How does a small helical protein grip a sheet whose exposed side chains mix greasy methionines and valine with charged arginines and lysines? It has to cover nonpolar surface while leaving each charge access to water or a partner. The target posing this problem is an archaeal Activator of Hsp90 ATPase homologue 1/2-like C-terminal domain-containing protein, and the binder is a 90-residue minibinder.

The target sequence, possibly a single domain of the protein: MATTIRQTVAFDAPPHAVFEALLDSRKHSAFTGQKASISRKVGGNVSAGEGYIHGRNLRIEQDKVIVQSWRTTDFKESDPDSQVMFHFSKKGDGTRLMFVHSKVPDRLAEEFRQGWIDYYWVPLKAYLESPTA

The starting binder: MSELKKYIDELKDILEKAEKEGIEYEDIPDSEYELPIEELRIKIASYLYDKVDDDEDEELVIDFYEQPVESYEEALELLENALKIYKKIQ

Structure prediction before any mutation:
């Protein structure tokens, strides 16, 4: 049994800045506060949350789309990988992110729904809106 | 209007093809149709977002995008709802 999570998030930063924060290992690590190691190549490995999250890049369209296979250490061996899609479009001077997380095990869905907000969207907004020191 | 109808027609065609191949709706996420369906849903929502002028109409598009869909019938109803939203926000 699997759940699909769909979320829409607005950022006061251009699509390139949002796209780079999610795909660049150092920026991802900075806003989440946890180590990430993310290949920029299709087929490349994705690791985030200091090893809690693992996956692979399935599709990358510069500043427009990122698709990754995605699982955590909370997945059972029998659970197939889930999939995340980040879609970036311009909204004024900012970005509308349309996010899809499909094939989420039902037992994890509510935790992940809130987790994306708490650990990704909220800190990402703060990161993108911070003055550069 | 013609881009919205194009996306809707493409999504209907994919849904019809998947159903004709005997894929149960709950198995679509494991199929080759998952990504094209989600991408077209996003294109439809994006088209509608580009047409809205106020917060109330924007909320309709957010609700459309985030609406759960659990069957082929509900997927077709989602696409009919996209047209209703478009007509309302004109």
């Amino acid at each position: 049994m699997a759940t699909t999570i769909r979320q829409t998030v607005a950022f006061d930063a251009p699509p390139h800045a949002v796209f780079e924060a999610l795909l660049d290992s150092r920026k991802h690590s900075a806003f989440t506060g946890q180590k990430a190691s993310i290949s920029r190549k299709v087929g490349g490995n994705v690791s985030a949350g200091e090893g809690y999250i693992h996956g692979r890049n399935l599709r990358i369209e510069q500043d427009k789309v990122i698709v990754q296979s995605w699982r955590t250490t909370d997945f059972k061996e029998s659970d197939p990988d889930s999939q995340v899609m980040f879609h970036f479009s311009k909204k004024g001077d900012g970005t509308r992110l349309m996010f899809v997380h499909s094939k989420v095990p039902d037992r994890l869905a509510e935790e992940f729904r809130q987790g994306w907000i708490d650990y990704y969207w909220v800190p990402l907004k703060a990161y993108l809106e911070s003055p550069t020191a | 209007m013609s881009e919205l109808k194009k996306y809707i027609d493409e999504l209907k065609d994919i849904l019809e093809k998947a159903e004709k191949e005997g894929i149960e709706y709950e198995d679509i996420p494991d199929s080759e149709y998952e990504l094209p369906i989600e991408e077209l849903r996003i294109k439809i929502a994006s088209y509608l977002y580009d047409k809205v002028d106020d917060d109330e109409d924007e909320e309709l598009v957010i609700d459309f995008y985030e609406q759960p869909v659990e069957s082929y019938e509900e997927a077709l109803e989602l696409l009919e709802n996209a047209l209703k939203i478009y007509k309302k926000i004109q």

All structures and outcomes here come from a model's predictions, and none from experiment. Each step makes one or more swaps in the best binder so far, called the reference, and is compared with it.

## Step 1: Position 65

What happens with Y65->K in the binder's helix 4? The design is predicted to bind far more weakly, and the swap is dropped. Tyrosine rests against target R6 and M98 and hydrogen-bonds to the F99 backbone. Lysine keeps the latter two contacts and adds a bond to the target's Q7 backbone, but leaves R6. Losing a broad ring and adding positive charge near an arginine probably outweighs that bond.

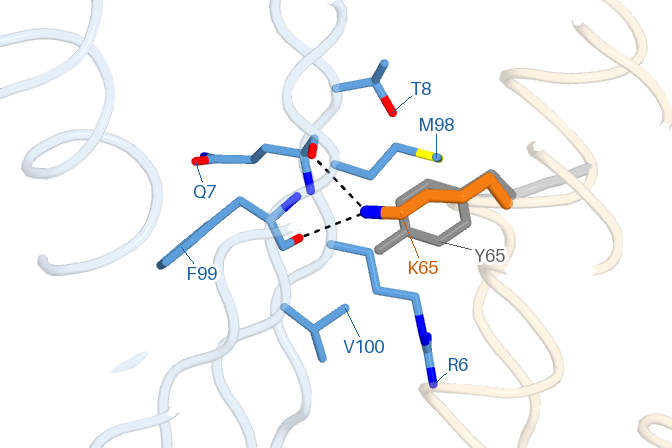
Y65->K beside target R6, M98 and F99, with the old side chain gray, the new one orange and target residues blue. Only one of the repeated predictions is pictured each time, with dashes for its possible hydrogen bonds; a bond that most other predictions lack is treated as absent in the text.

## Step 2: Position 58

Does removing a charge with E58->Q matter? It is predicted to be harmless, and the reference stands. The salt bridge to target K91 dwindles to a faint contact, which suggests that this pair contributes little.

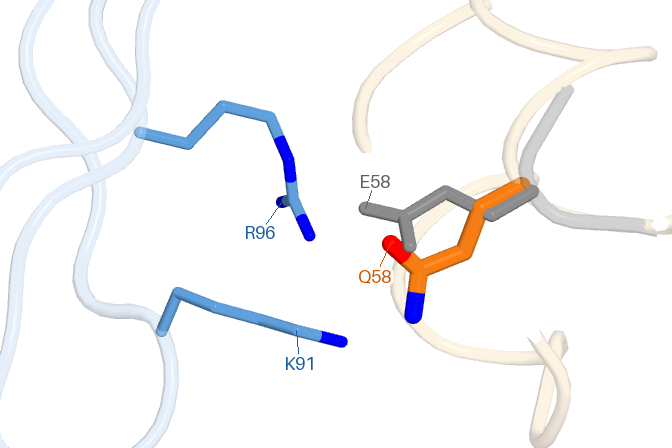
E58->Q near target K91 and R96.

## Step 3: Positions 35, 41, 42 and 66

How do L35->I, R41->M, I42->V and E66->D fare together? They rank lower and are discarded. I35 loses target V67, M41 leaves R6, and the shorter D66 gives up the hydrogen bond to the T8 backbone. V42 adds target M85, but the effect of each swap cannot be separated.

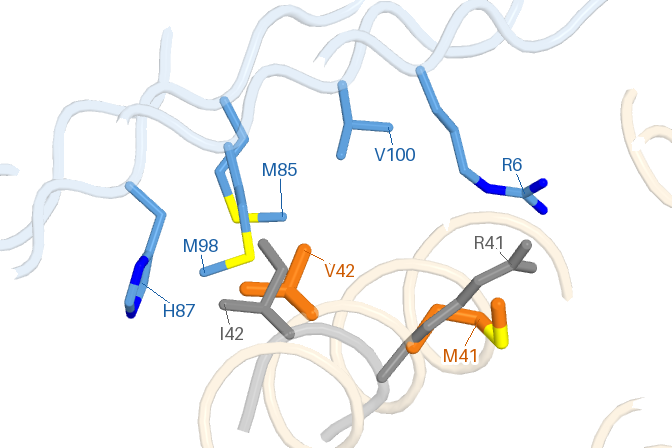
I42->V and R41->M with target R6, M85, H87 and M98.

## Step 4: Position 41

Can one positive residue replace another, as in R41->K? The swap is predicted to impair binding, so arginine stays. Both side chains lie against target R6 despite the like charge, so the local contacts do not explain the result. Elsewhere, binder P29 and D30 lose target K103, which may contribute.

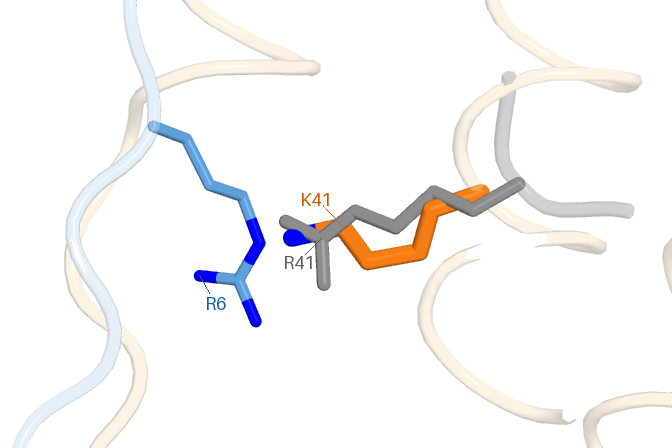
R41->K next to target R6.

## Step 5: Alanine at 39

What does trimming a side chain with E39->A do? Predicted binding is weaker, and the reference keeps glutamate. E39 forms a salt bridge with target R59 and leans on M85, while alanine reaches neither. Those losses apparently outweigh any relief from repulsion by target E61.

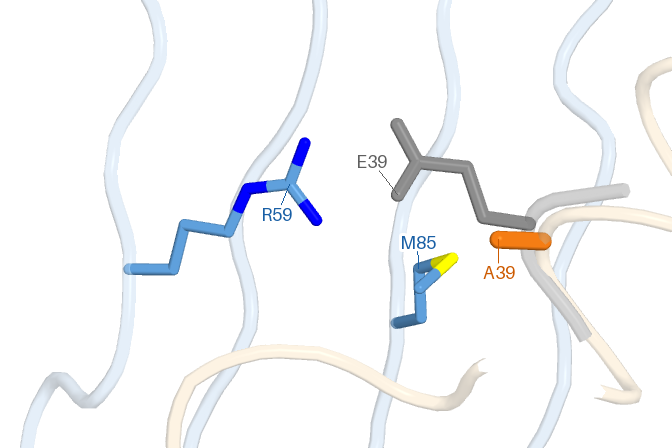
E39->A facing target R59 and M85.

## Step 6: Aspartate at 39

And if the acid is merely shortened, with E39->D? The design ranks about level, leaving the reference unchanged. Aspartate loses target M85 but still pairs with R59. Set beside the alanine result, this suggests that the salt bridge is enough here.

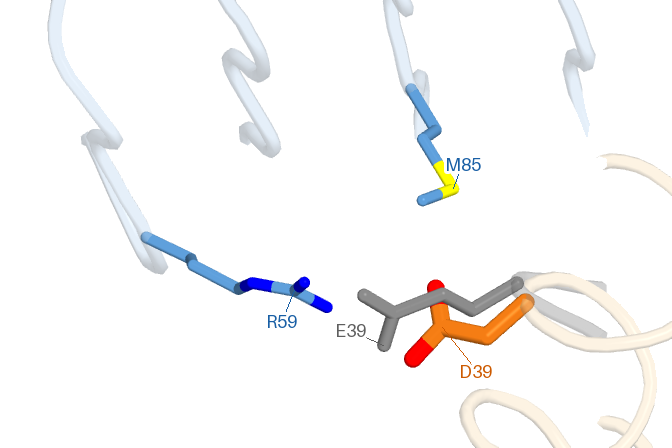
E39->D facing target R59 and M85.

## Step 7: Position 45

What comes of adding bulk to helix 3 with A45->V? It is predicted to be harmful and is not kept. Alanine only grazes target M98, whereas valine sits against it. The added contact does not explain the decline, though crowding or valine's poorer fit to a helix might.

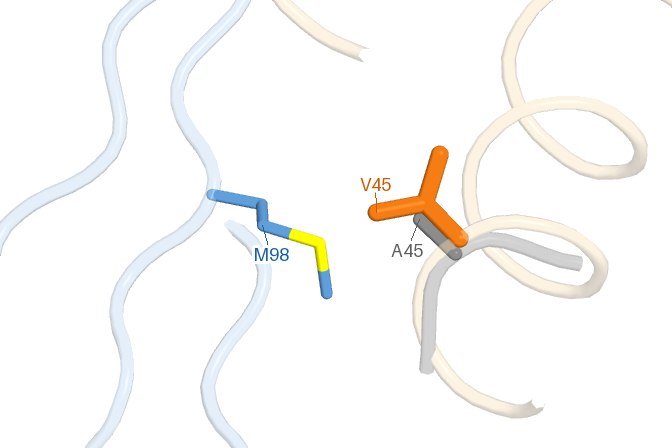
A45->V beside target M98.

## Step 8: Positions 42, 49, 65 and 67

What about I42->P, Y49->F, Y65->I and Q67->A at once? This set ranks lower and is set aside. F49 loses target T8, I65 loses target R6 and the F99 backbone bond, and A67 gives up a marginal touch on R6. P42 still meets target H87 and M98 and adds M85, but proline tends to distort helices. Any of these could contribute.

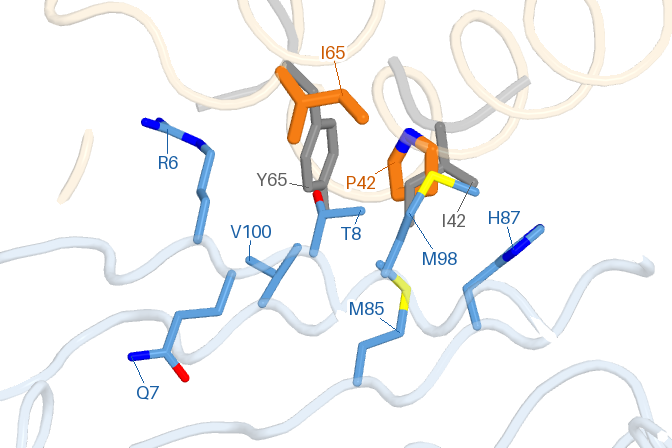
I42->P and Y65->I with target R6, M85, H87 and M98.

## Step 9: Position 46

How does the longer, charged side chain of S46->E fare? The design is predicted to bind more tightly and becomes the reference. Serine hardly reaches target H87 and M98, while glutamate lies against both and hydrogen-bonds to S89. Its length plausibly spans a gap and delivers a polar tip to a partner. Binder E66 also gains a hydrogen bond to target T8.

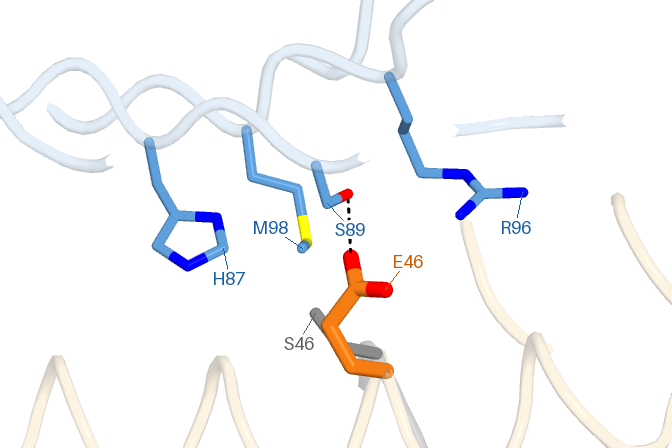
S46->E among target H87, S89 and M98.

## Step 10: Position 30

What if an acid in helix 2 becomes aromatic, with D30->F? The swap is predicted to improve binding and is carried forward. A salt bridge to target K103 gives way to packing against target L58, V67 and Q83. Meanwhile, K103 finds new partners in binder E34 and the I28 backbone. The likely benefit is covering nonpolar surface without stranding the lysine.

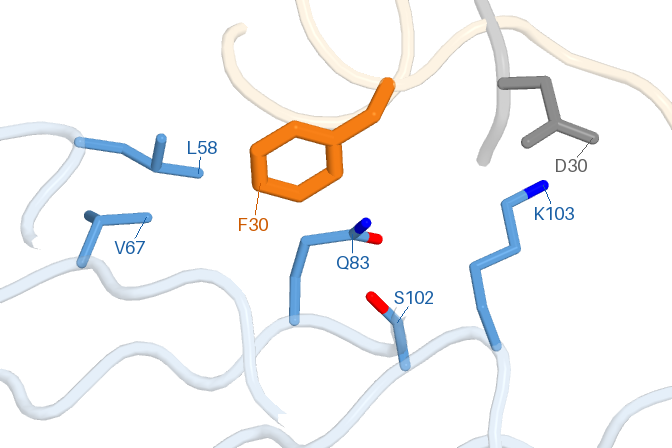
D30->F with target L58, V67, Q83 and K103.

## Step 11: Positions 16, 29, 49 and 65

Where do E16->K, P29->Q, Y49->F and Y65->F take the design? It ranks higher, and all four enter the reference. Q29 hydrogen-bonds to the target backbone at A2 and K103, where proline has no lasting contact. F65 keeps target M98 and trades F99, including its backbone bond, for R6 and V100. F49 retains target R96 but loses M98, and K16 stays clear of the interface. Binder F30 also shifts from target L58 and V67 to A2, P80 and K103. The credit belongs to the group.

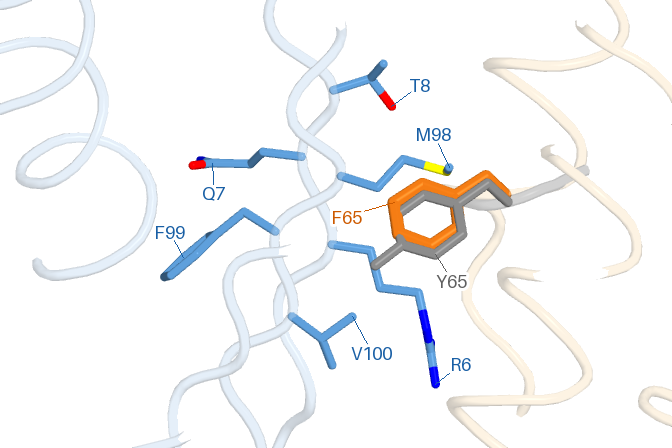
Y65->F with target R6, M98, F99 and V100.

## Step 12: Position 70

Does E70->N, in a binder loop, make a difference? Predicted binding is essentially unchanged, and so is the reference. Neither side chain holds a contact with the target, which fits the result.

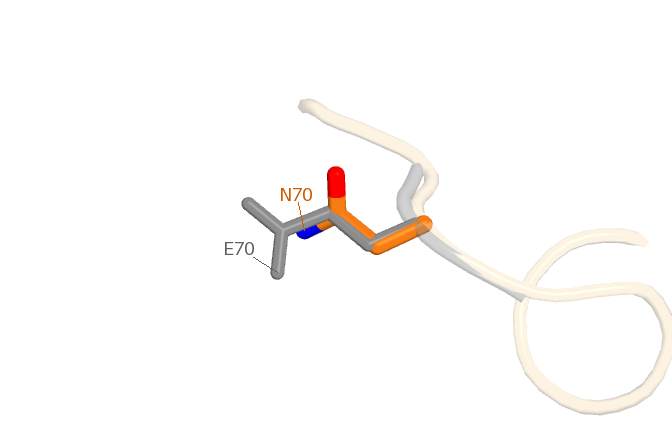
E70->N, with no target residue near enough to draw.

## Step 13: Methionine at 39

Can a nonpolar side chain serve, as in E39->M? The swap is predicted to be harmless, though it is not adopted. Methionine gives up the bridge to target R59 and settles against M85, while binder E46 gains a bridge to target K64. Perhaps either charge pairing or packing suffices at position 39, and alanine offers neither.

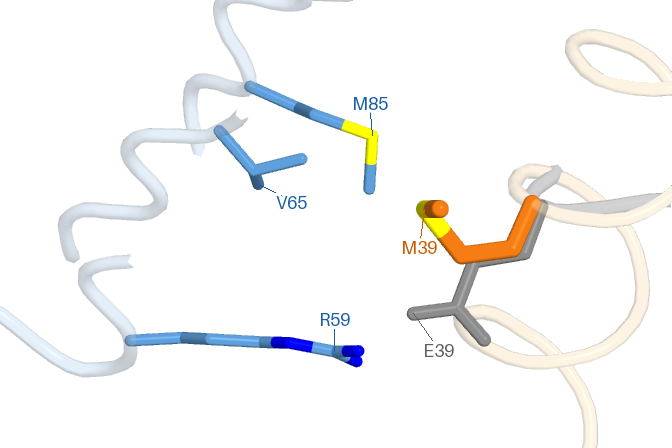
E39->M near target R59, V65 and M85.

## Step 14: Positions 35, 41, 49 and 66

What follows from L35->H, R41->W, F49->V and E66->L? The design ranks far lower and is discarded. L66 still touches target R6 and Q7, but its side chain cannot make glutamate's hydrogen bonds to T8. V49 falls short of target R96, W41 only brushes R6, and H35 remains marginal. Several contacts fade together, so no single cause emerges.

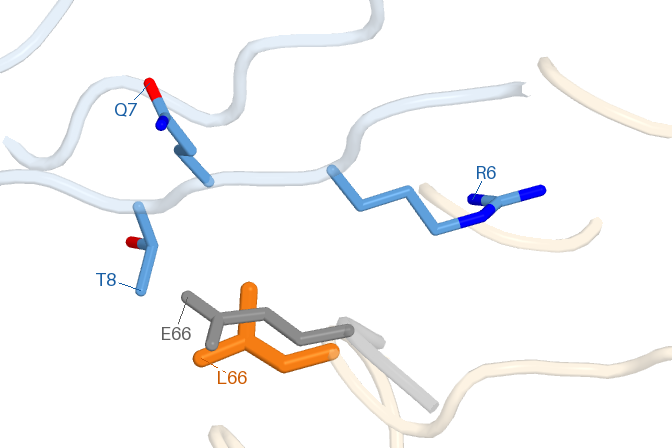
E66->L alongside target R6, Q7 and T8.

## Step 15: Positions 29, 30, 38 and 46

How does the site receive Q29->R, F30->R, E38->N and E46->R? Together they are predicted to impair binding severely, and none is kept. R29 loses target K103, R30 loses all of the ring's packing, and N38 leaves target V100 and has only a hydrogen bond to R6 in place of a salt bridge. R46 does add target S89 and M98, but so much extra positive charge probably suits this basic surface poorly.

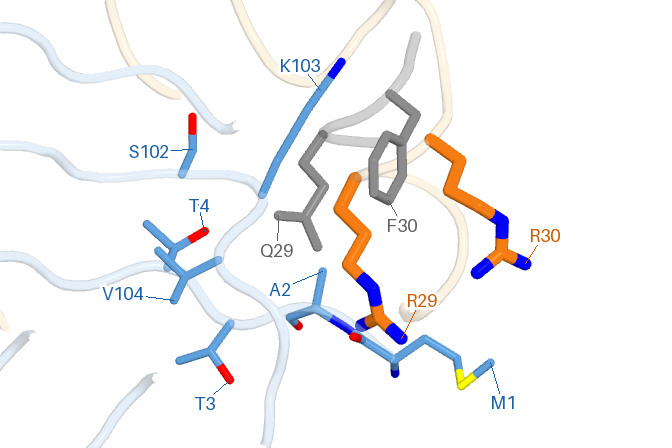
Q29->R and F30->R near target A2 and K103.

## Step 16: Position 69

What does adding a hydroxyl with V69->T change? The ranking hardly moves, and valine stays. This loop position has no persistent target contact with either residue.

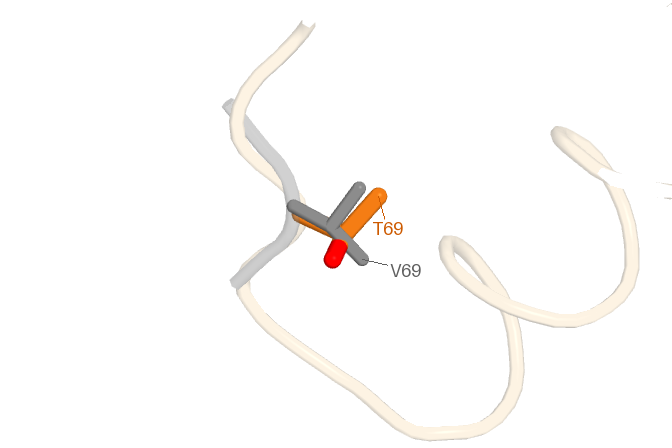
V69->T, with no target residue within drawing range.

## Step 17: Positions 29, 30, 35 and 39

What is the net effect of Q29->E, F30->W, L35->E and E39->G? The design is predicted to bind about as tightly, so the reference holds. E29 loses its hydrogen bonds to the target backbone, while W30 keeps a ring against target P80 and K103. G39 abandons target R59, but E35, one helical turn away, takes over the salt bridge. That handover may help offset the losses, which include binder E34's bonds to target Q83 and S102.

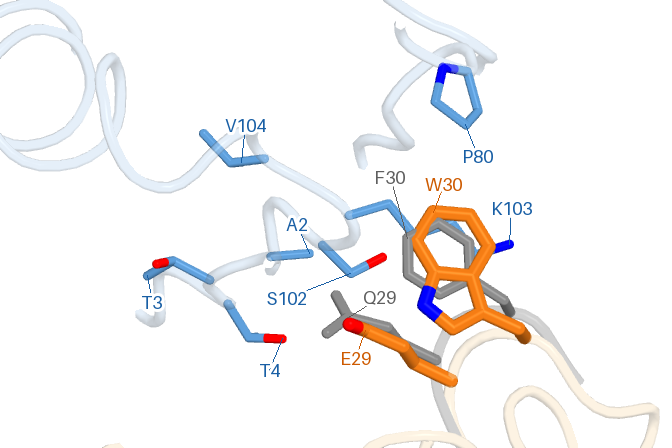
Q29->E and F30->W with target A2, P80 and K103.

## Step 18: Position 26

Does reversing a charge with E26->K register? It is predicted to be neutral and is not retained. Both side chains touch target M1, so that contact seems indifferent to the sign of the charge.

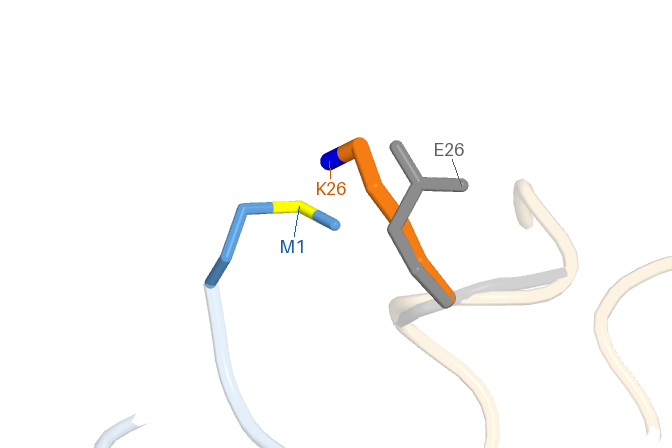
E26->K beside target M1.

## Step 19: Position 29

What happens when Q29->A shortens the side chain? The design ranks about the same, and glutamine stays. Alanine loses the hydrogen bonds to target A2 and K103 and only skims the lysine. Those bonds therefore appear dispensable, and are unlikely to explain step 11 alone.

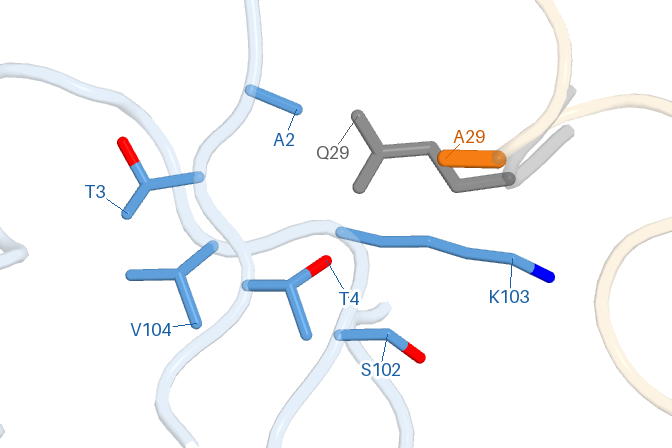
Q29->A near target A2 and K103.

## What this target wants

The best design is the reference from step 11, which ranks far higher than the start and carries E16->K, P29->Q, D30->F, S46->E, Y49->F and Y65->F.

Its sequence: MSELKKYIDELKDILKKAEKEGIEYEDIQFSEYELPIEELRIKIAEYLFDKVDDDEDEELVIDFFEQPVESYEEALELLENALKIYKKIQ

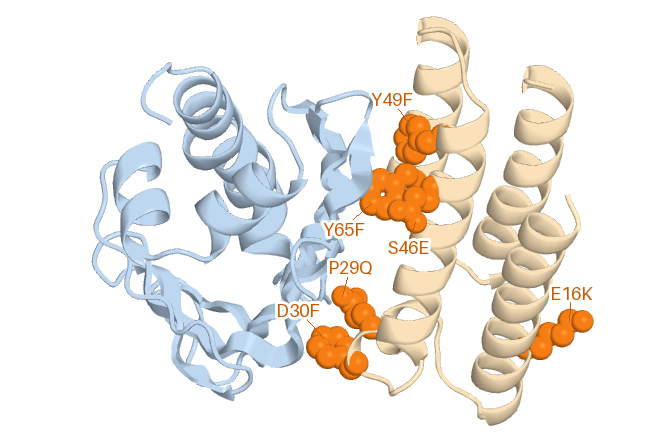
The final complex, with the target pale blue, the binder pale orange and side chains that differ from the start as orange spheres.

In this confidently modelled interface, the predictions favor an aromatic ring at binder position 30, near target P80 and K103, and glutamate over serine at 46, reaching target H87. They also favor a ring at 65 over target R6 and M98, arginine over lysine at 41, and alanine over valine at 45. Position 39 accepts an acid for target R59 or methionine for M85, and an acid at 35 may stand in for it.

Evidence from grouped swaps is less certain, but favors keeping I42 against target H87 and M98, a ring at 49 against target R96, E38 paired with target R6, and E66 bonded to target T8. Binder positions 26, 58, 69 and 70 tolerate the swaps tried, and 29 tolerates alanine. The predictions disfavor replacing the interface rings with positive or smaller side chains, stripping position 39 without compensation, and adding several arginines against this already basic face.